The target was a DUF6497 family protein from an uncultured Pelagimonas species. Its site combined an acidic helical face, neighboring strands with exposed hydrophobic side chains, and the C-terminal tail.

Target sequence: MALGAANASAEEPVEVPSGLDVVFHDWLDDQGAHRFRFIAPEIGQGGKQFDDVVDDMAHLCDQFVLPQLEIQELQASQVVISLMAEPVDFGEMAPGVTQFFESYSVENGLCIWELF

Starting antibody Fv: VH: DVQLQESGPSLVKPSQTLSLTCSVTGDSIAANYWSWIRKFPGNRLEYMGFVRYNNGTVYNPSLKSRISITRDTSKNQYYLDLNSVTTEDTATYYCANGLLVYWGQGTLVTVSA VL: DIVLTQSPATLSVTPGNSVSLSCRASQSVTYKLHWYQQKSHESPRLLIKYFLIQESGIPSRFSGSGSGTDFTLSINSVETEDFGMYFCQQTFRRPFTFGGGTKLEIK

Computed backbone of the complex, before any changes:
């Protein structure tokens, strides 16, 4: 089930520290990595770069993803946060669409910034 | 075991660029995050920034106008360039992996006229 | 910038006794607070990450607690090898600031 029985629905605005417009898109289980994908139209050329949104992705892990995992009673060891300038089908090449992502491990109910 | 080692000049004149190299063994810098930190006289530590795969960088905002962190994956090295230094940039400079688990030995750089 | 205030600046202890080191943040850093040890003439060593997670290979006598703005590093039964500087660091907001340190020394 791509979306799961999460409280948040697709296209719901989500607040992030940078003030960037962010909307939840979908949630996928990709071979043990739980991928939460968001639309952020203002990233890319002429807009926000990776450096501008690194805190936003951490915030999404802490404040969006962890509550969703708890609601679904799922145990996860890895979470991936993706920001996409526009919707992209999972697994498809979209070379003209800016995408940023970051990986976190989940340990003791916390998002651990995965730096290895 | 991951090991990191700083190298570069120990003395730099004001207004010049401070350039340091971190050589990494036991892991590939093509993945993950690679950081620079400095320790001023008086035991004050300052996180300077990191470079990640795809050459993405995140810098301390106070340094953003004069700092550059780059890498050369073929040499398994990453670099710090700090432009327009003053005596206030005198510090021991450390390279470290992203979680700051593995640190280099540190290299003292003195900025003096 | 988030300021981390460590207290006391110097803590003298007889080996075998237990101590607590304080780190107070100027605003909430949630759980993104880390503790490092630096002995004389050595590089810093990560002890505790994310306020309570002990790094691999660190003795069990080191533990962390707190949340939000108030964090504590506890050392149960201090050993002679534990003397040195201790720093906290937050990674909640850039710049990722460090505290000013606590020197742990023999009484």
């Amino acid at each position: 089930m791509a979306l799961g029985a999460a409280n948040a629905s697709a296209e719901e605005p989500v607040e992030v520290p940078s003030g960037l417009d962010v909307v939840f898109h979908d949630w996928l289980d990709d071979q043990g990595a739980h991928r939460f994908r968001f639309i952020a139209p203002e990233i890319g050329q002429g807009g926000k770069q990776f450096d501008d949104v690194v805190d936003d992705m951490a915030h999404l892990c802490d404040q969006f993803v962890l509550p969703q995992l708890e609601i679904q009673e799922l145990q996860a060891s890895q979470v991936v946060i993706s920001l996409m300038a526009e919707p992209v089908d999972f697994g498809e090449m979209a070379p003209g669409v800016t995408q940023f992502f970051e990986s976190y491990s989940v340990e003791n109910g916390l998002c651990i910034w995965e730096l290895f | 075991d991951v090991q990191l080692q700083e190298s570069g000049p120990s003395l730099v004149k004001p207004s010049q660029t401070l350039s340091l190299t971190c050589s990494v063994t036991g892991d590939s810098i093509a993945a993950n995050y690679w950081s620079w930190i400095r320790k001023f006289p008086g035991n004050r530590l300052e996180y300077m920034g990191f470079v990640r795969y795809n050459n993405g960088t995140v810098y301390n905002p106070s340094l953003k106008s004069r700092i550059s962190i780059t890498r050369d994956t073929s040499k398994n090295q990453y670099y710090l360039d700090l432009n327009s230094v003053t005596t206030e940039d005198t510090a021991t400079y450390y390279c470290a992996n992203g979680l700051l688990v593995y640190w280099g030995q540190g290299t003292l750089v003195t900025v003096s006229a | 910038d988030i300021v981390l205030t460590q207290s006391p600046a110097t803590l003298s202890v007889t080996p075998g006794n237990s101590v607590s080191l304080s780190c107070r943040a100027s605003q909430s850093v949630t759980y993104k607070l880390h503790w490092y040890q630096q002995k004389s003439h050595e590089s810093p060593r990560l002890l505790i990450k994310y306020f309570l997670i002990q790094e691999s290979g660190i003795p069990s006598r080191f533990s962390g607690s707190g949340s939000g703005t108030d964090f504590t590093l506890s050392i149960n039964s201090v050993e002679t090898e534990d003397f040195g500087m201790y720093f906290c660091q937050q990674t909640f907001r850039r710049p990722f600031t460090f505290g000013g340190g606590t020197k742990l020394e023999i009484k």

Residues are numbered sequentially along each chain. All structures and outcomes described here are unverified predictions from a structural model.

## Candidate 1: light-chain F92D

The F92D form of the binder was predicted to grip the target less tightly. In CDR-L3, F92 had only grazed target D55, and with aspartate the complex could not be placed reliably. So slight a contact explained little, though the ring may have supported its loop. F92 stayed.

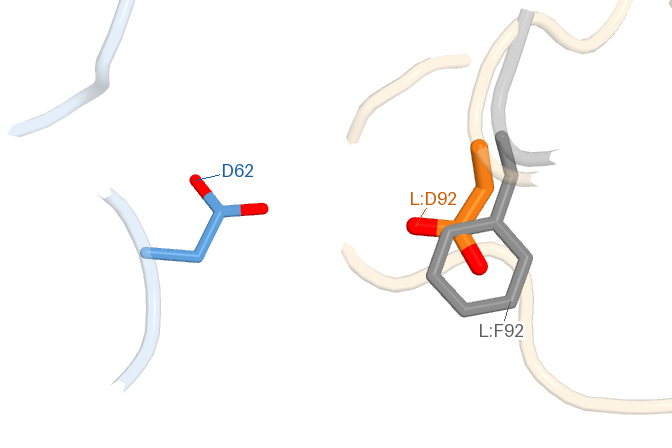
Light-chain F92D near target D62, with the old side chain gray, the new one orange and the target blue. Each close-up shows one of several predicted models, with close polar atoms joined by dashes; some don't hold up in repeat predictions, and the text doesn't count them.

## Candidate 2: heavy-chain V58K

V58K was computed to bind far more weakly than the parent sequence. This CDR-H2 valine had rested against target F50, D51 and V54, whereas lysine left the binding arrangement uncertain. Despite the nearby acid, the spot probably suited a compact nonpolar group, and valine was kept.

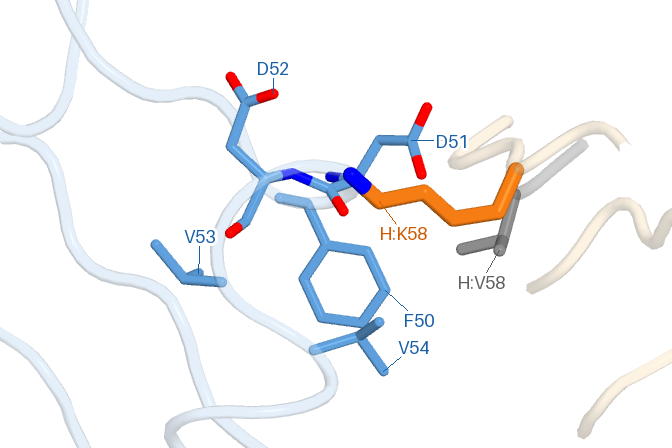
Heavy-chain V58K overlaid on the parent's pose, beside target F50, D51, D52, V53 and V54.

## Candidate 3: heavy-chain Y33W

Y33W was predicted to reduce affinity. In CDR-H1, Y33 had hydrogen-bonded to target E102 and packed against E102, W113 and L115. Tryptophan gave no dependable model of the complex, perhaps because it is bulkier and lacks the hydroxyl. The edit was dropped.

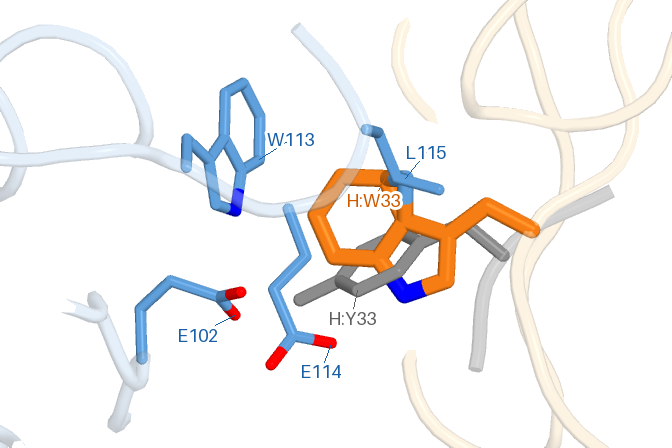
Heavy-chain Y33W with target E102, W113, E114 and L115.

## Candidate 4: heavy-chain L99G

With L99G, the modelled association was favored over that of the parent sequence. The CDR-H3 leucine had packed against target L115, while glycine merely brushed F116, and heavy-chain N32 and N97 lost their contacts with F116. These losses did not explain the gain, but removing a side chain may have let the target's tail settle more comfortably. L99G entered the parent sequence.

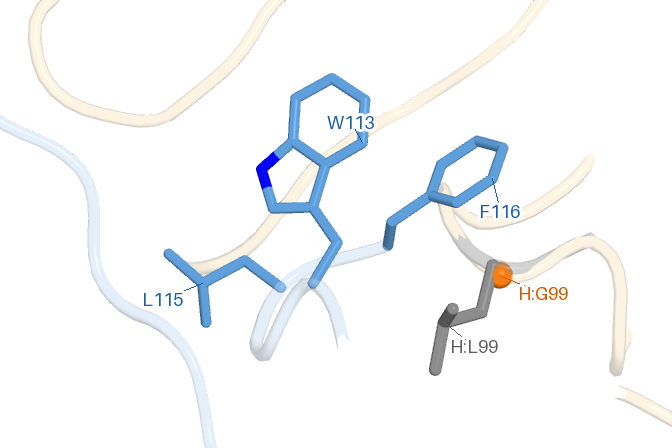
Heavy-chain L99G with target W113, L115 and F116.

## Candidate 5: light-chain I53L

Carrying I53L, the binder formed a predicted interaction that roughly matched the parent's. Both isomers lay against target E107 and N108 from CDR-L2, suggesting that the exact branching mattered little. Isoleucine remained.

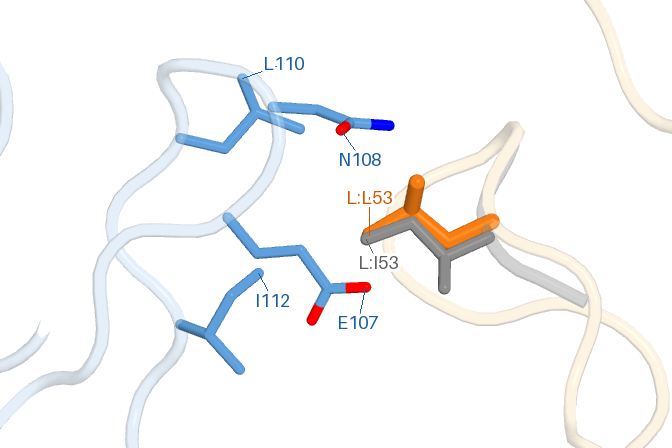
Light-chain I53L with target E107, N108, L110 and I112.

## Candidate 6: light-chain F92I

The F92I form was expected to hold the target less tightly. Like phenylalanine, isoleucine scarcely reached target D55. Light-chain R94 gained a salt bridge to that aspartate, while light-chain R93 stopped packing against it. Since both acidic and aliphatic replacements had fared worse, the retained ring plausibly helped shape CDR-L3.

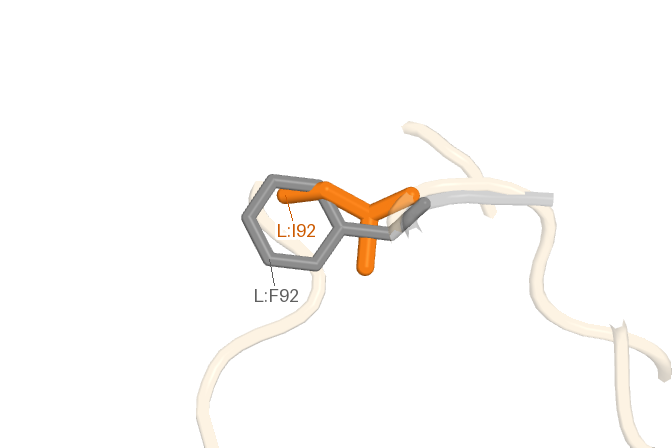
Light-chain F92I, with no target residue close enough to be drawn.

## Candidate 7: light-chain R94K

R94K gave stronger predicted binding than the parent sequence. Lysine preserved this CDR-L3 position's salt bridge to target D51 and hydrogen bond to its backbone, but packed against V54 instead of D51. Target D51 also gained a hydrogen bond from the backbone of heavy-chain Y59 and lost its salt bridge to heavy-chain K64. The slimmer cation may have fitted the helix better, and it was carried forward.

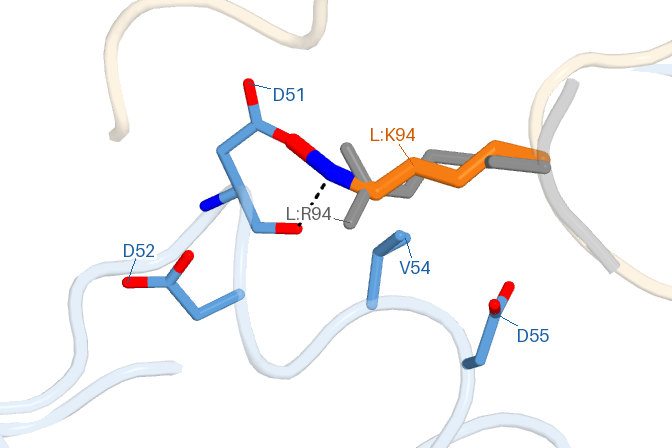
Light-chain R94K with target D51, D52, V54 and D55.

## Candidate 8: light-chain Y31E+K32M+F96H

Y31E+K32M+F96H was predicted to reduce affinity sharply. In CDR-L1, Y31 had hydrogen-bonded to target D62 and the C111 backbone, and K32 had formed a salt bridge with D62. In CDR-L3, F96 had packed against target W113 and F116.

No trustworthy pose emerged. Replacing both partners of D62, one with a like charge, while making a hydrophobic contact more polar could account for this, though no single edit could be blamed. None was kept.

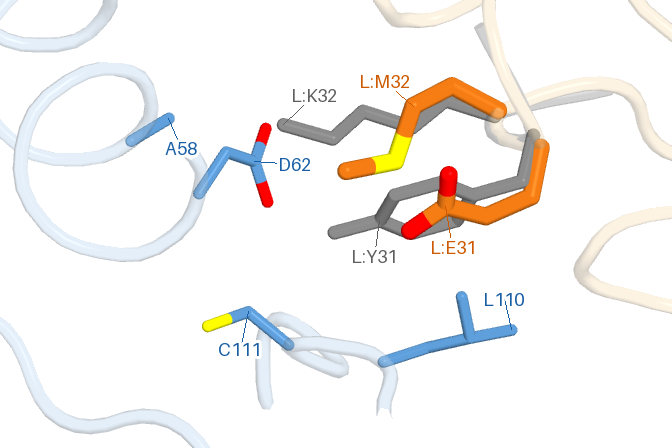
Light-chain Y31E and K32M overlaid on the parent's pose, beside target A58, D62, L110 and C111.

## Candidate 9: light-chain Y31M

For Y31M, the computed association was disfavored relative to the parent sequence. Methionine still packed against target L110 but lost tyrosine's packing on D62 and its hydrogen bonds to D62 and the C111 backbone. A new hydrogen bond from heavy-chain Y53 to target E102 apparently did not compensate. Hydrophobic contact alone seemed insufficient, and tyrosine stayed.

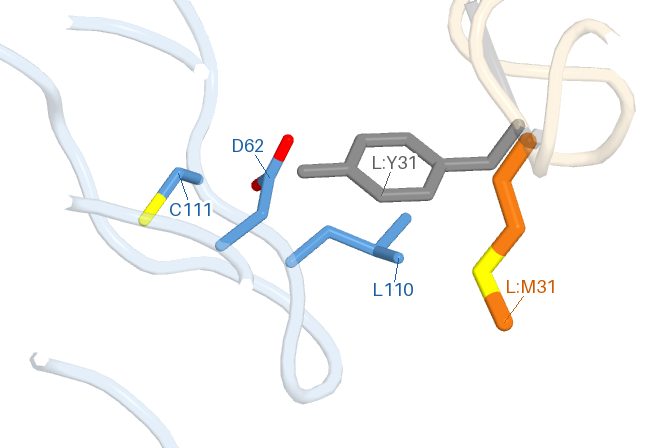
Light-chain Y31M with target D62, L110 and C111.

## Candidate 10: heavy-chain G99S + light-chain K94M+F96W

Carrying heavy-chain G99S and light-chain K94M+F96W, the binder formed a far weaker predicted interaction. Serine packed against target F116 but lacked the backbone-to-backbone hydrogen bond that G99 made with L115 in the parent sequence. Methionine gave up lysine's bonds to target D51 and packing on V54, leaving a backbone hydrogen bond to D55. Tryptophan touched target W113 but no longer F116.

Heavy-chain Y59 also lost its bond to target D51, and heavy-chain K64 switched from D52 to D51. Disturbed polar anchors were a plausible cause, but the edits could not be separated, and all were discarded.

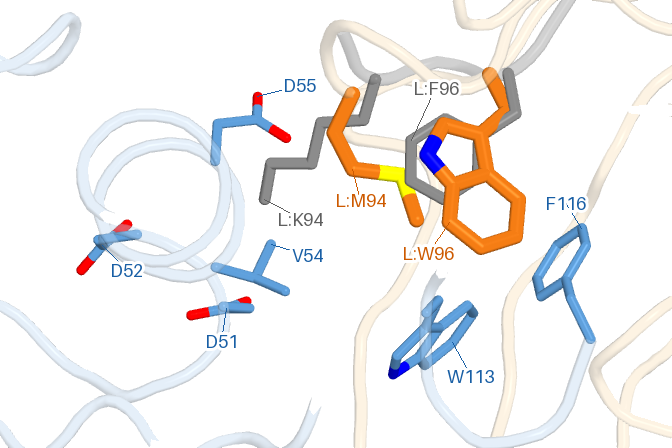
Light-chain K94M and F96W with target D51, D52, V54, D55, W113 and F116.

## Candidate 11: light-chain I53L

In the updated parent sequence, the I53L form was modelled to grip about as tightly. Isoleucine had packed against target E107, while leucine lightly touched E107, N108 and I112. The position again seemed to accept either shape, and the parent was unchanged.

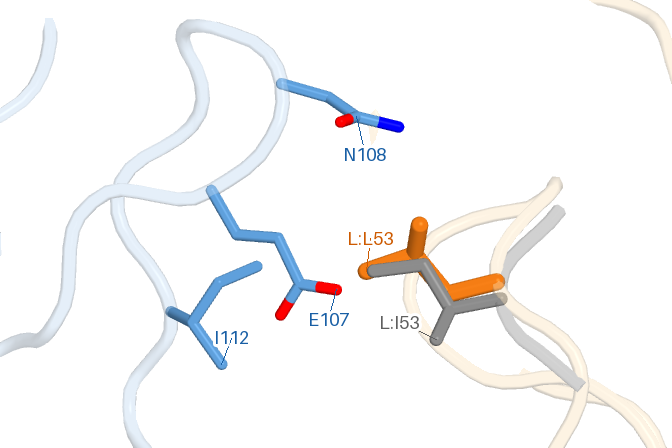
Light-chain I53L with target E107, N108 and I112.

## Candidate 12: light-chain K32R

K32R was about equivalent to the parent sequence in predicted binding. Arginine kept the salt bridge to target D62 and added a hydrogen bond to the backbone of C111, a residue that light-chain Y31 now also packed against. The extra contacts brought no clear benefit, suggesting that the shared positive charge was what counted. Lysine was retained.

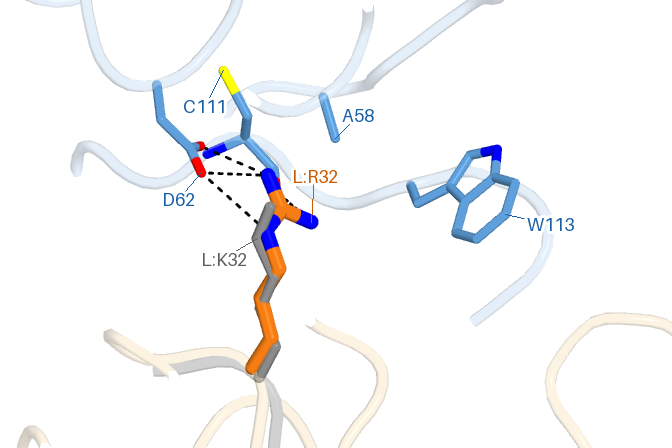
Light-chain K32R with target A58, D62, C111 and W113.

## Candidate 13: heavy-chain G56Y + light-chain V29I+F96W

Heavy-chain G56Y with light-chain V29I+F96W was predicted to enhance affinity greatly. In CDR-H2, where glycine had made no lasting contact, tyrosine packed against target F50 and F100. Neither residue at CDR-L1 position 29 engaged the target steadily. Tryptophan kept the contact with target W113 and traded F116 for V54. Elsewhere, heavy-chain Y33 gained packing on target W113, light-chain H34 on F116, and light-chain I53 on I112.

Broader coverage of hydrophobic surface probably helped. However, no edit was tested alone, and F96W had also appeared in the much poorer candidate 10. All three entered the parent sequence.

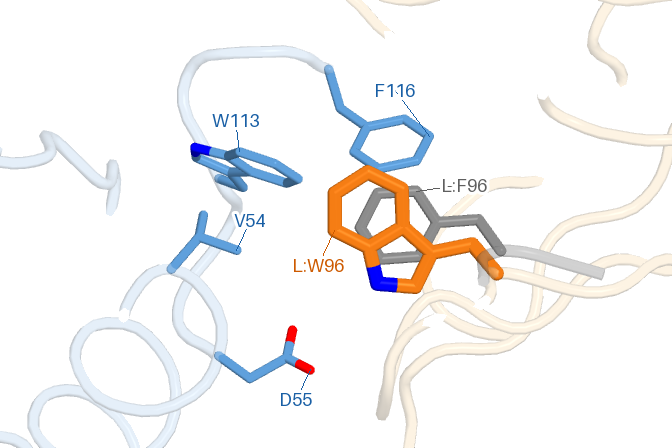
Light-chain F96W with target V54, D55, W113 and F116.

## Candidate 14: light-chain I53N

With I53N, the predicted association was less favorable than the parent's. Isoleucine had packed against target E107 and I112, but asparagine held no stable contact. Light-chain Y31 and W96 also lost packing on target D62 and V54, respectively, although heavy-chain Y33 gained a hydrogen bond to W113. Given leucine's tolerance here, nonpolar bulk seemed to matter, and isoleucine stayed.

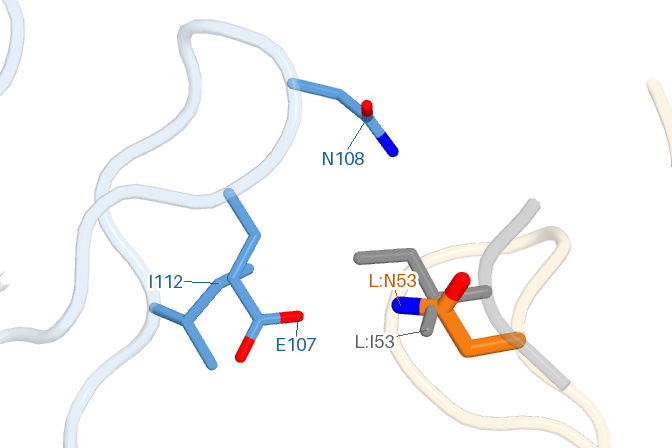
Light-chain I53N with target E107, N108 and I112.

## Candidate 15: light-chain R93H

Carrying R93H, the binder formed a computed interaction on par with the parent's. The CDR-L3 arginine had lain against target P17 and D55, whereas histidine only skimmed D55. Heavy-chain K64 gained a salt bridge to target D51, and light-chain W96 lost contact with V54. Arginine had formed no salt bridge, which may explain why it was replaceable. The edit was not adopted.

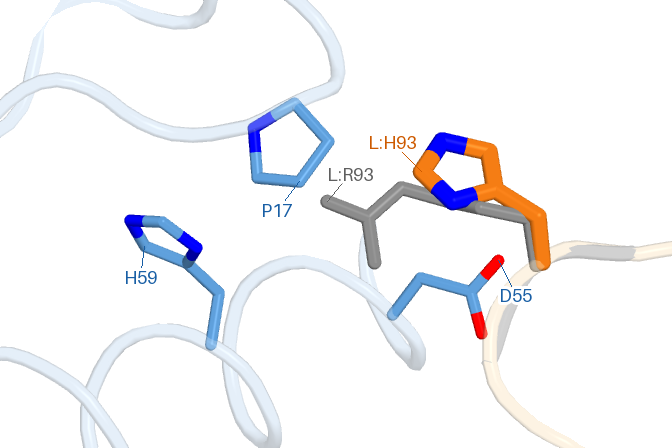
Light-chain R93H with target P17, D55 and H59.

## The resulting design

The best design was candidate 13, carrying heavy-chain G56Y+L99G and light-chain V29I+R94K+F96W. It was predicted to bind far more strongly than the starting antibody, with a confidently modelled interface.

Final sequence: VH: DVQLQESGPSLVKPSQTLSLTCSVTGDSIAANYWSWIRKFPGNRLEYMGFVRYNNYTVYNPSLKSRISITRDTSKNQYYLDLNSVTTEDTATYYCANGGLVYWGQGTLVTVSA VL: DIVLTQSPATLSVTPGNSVSLSCRASQSITYKLHWYQQKSHESPRLLIKYFLIQESGIPSRFSGSGSGTDFTLSINSVETEDFGMYFCQQTFRKPWTFGGGTKLEIK

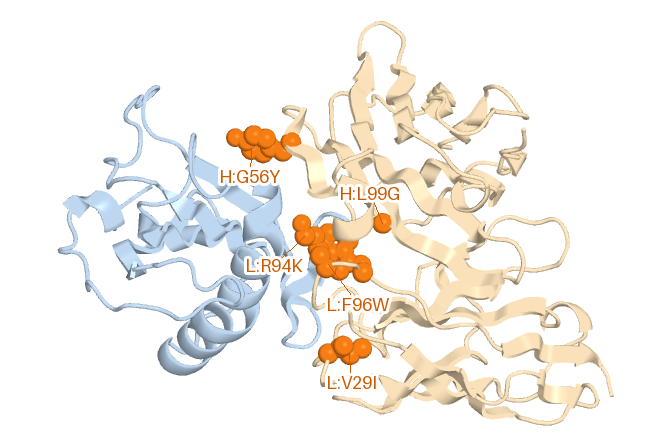
The whole final complex, with the target pale blue, the binder pale orange and side chains that differ from the start as orange spheres.

## What the target wanted

Along the acidic helix, the predictions favored lysine at light-chain 94 for target D51, and lysine or arginine at light-chain 32 for D62. They also favored tyrosines that both packed and hydrogen-bonded, at light-chain 31 by target D62 and C111, and at heavy-chain 33 by E102.

On the hydrophobic surfaces, they favored compact valine at heavy-chain 58 and isoleucine or leucine at light-chain 53. Tyrosine at heavy-chain 56 and tryptophan at light-chain 96 covered target F50, F100, V54 and W113, but were supported only as a set with light-chain V29I. Near the target's tail, glycine was preferred to leucine at heavy-chain 99.

The predictions argued against lysine at heavy-chain 58, asparagine at light-chain 53, swapping out either of the two hydrogen-bonding tyrosines, and replacing light-chain F92, even though its ring hardly reached the target.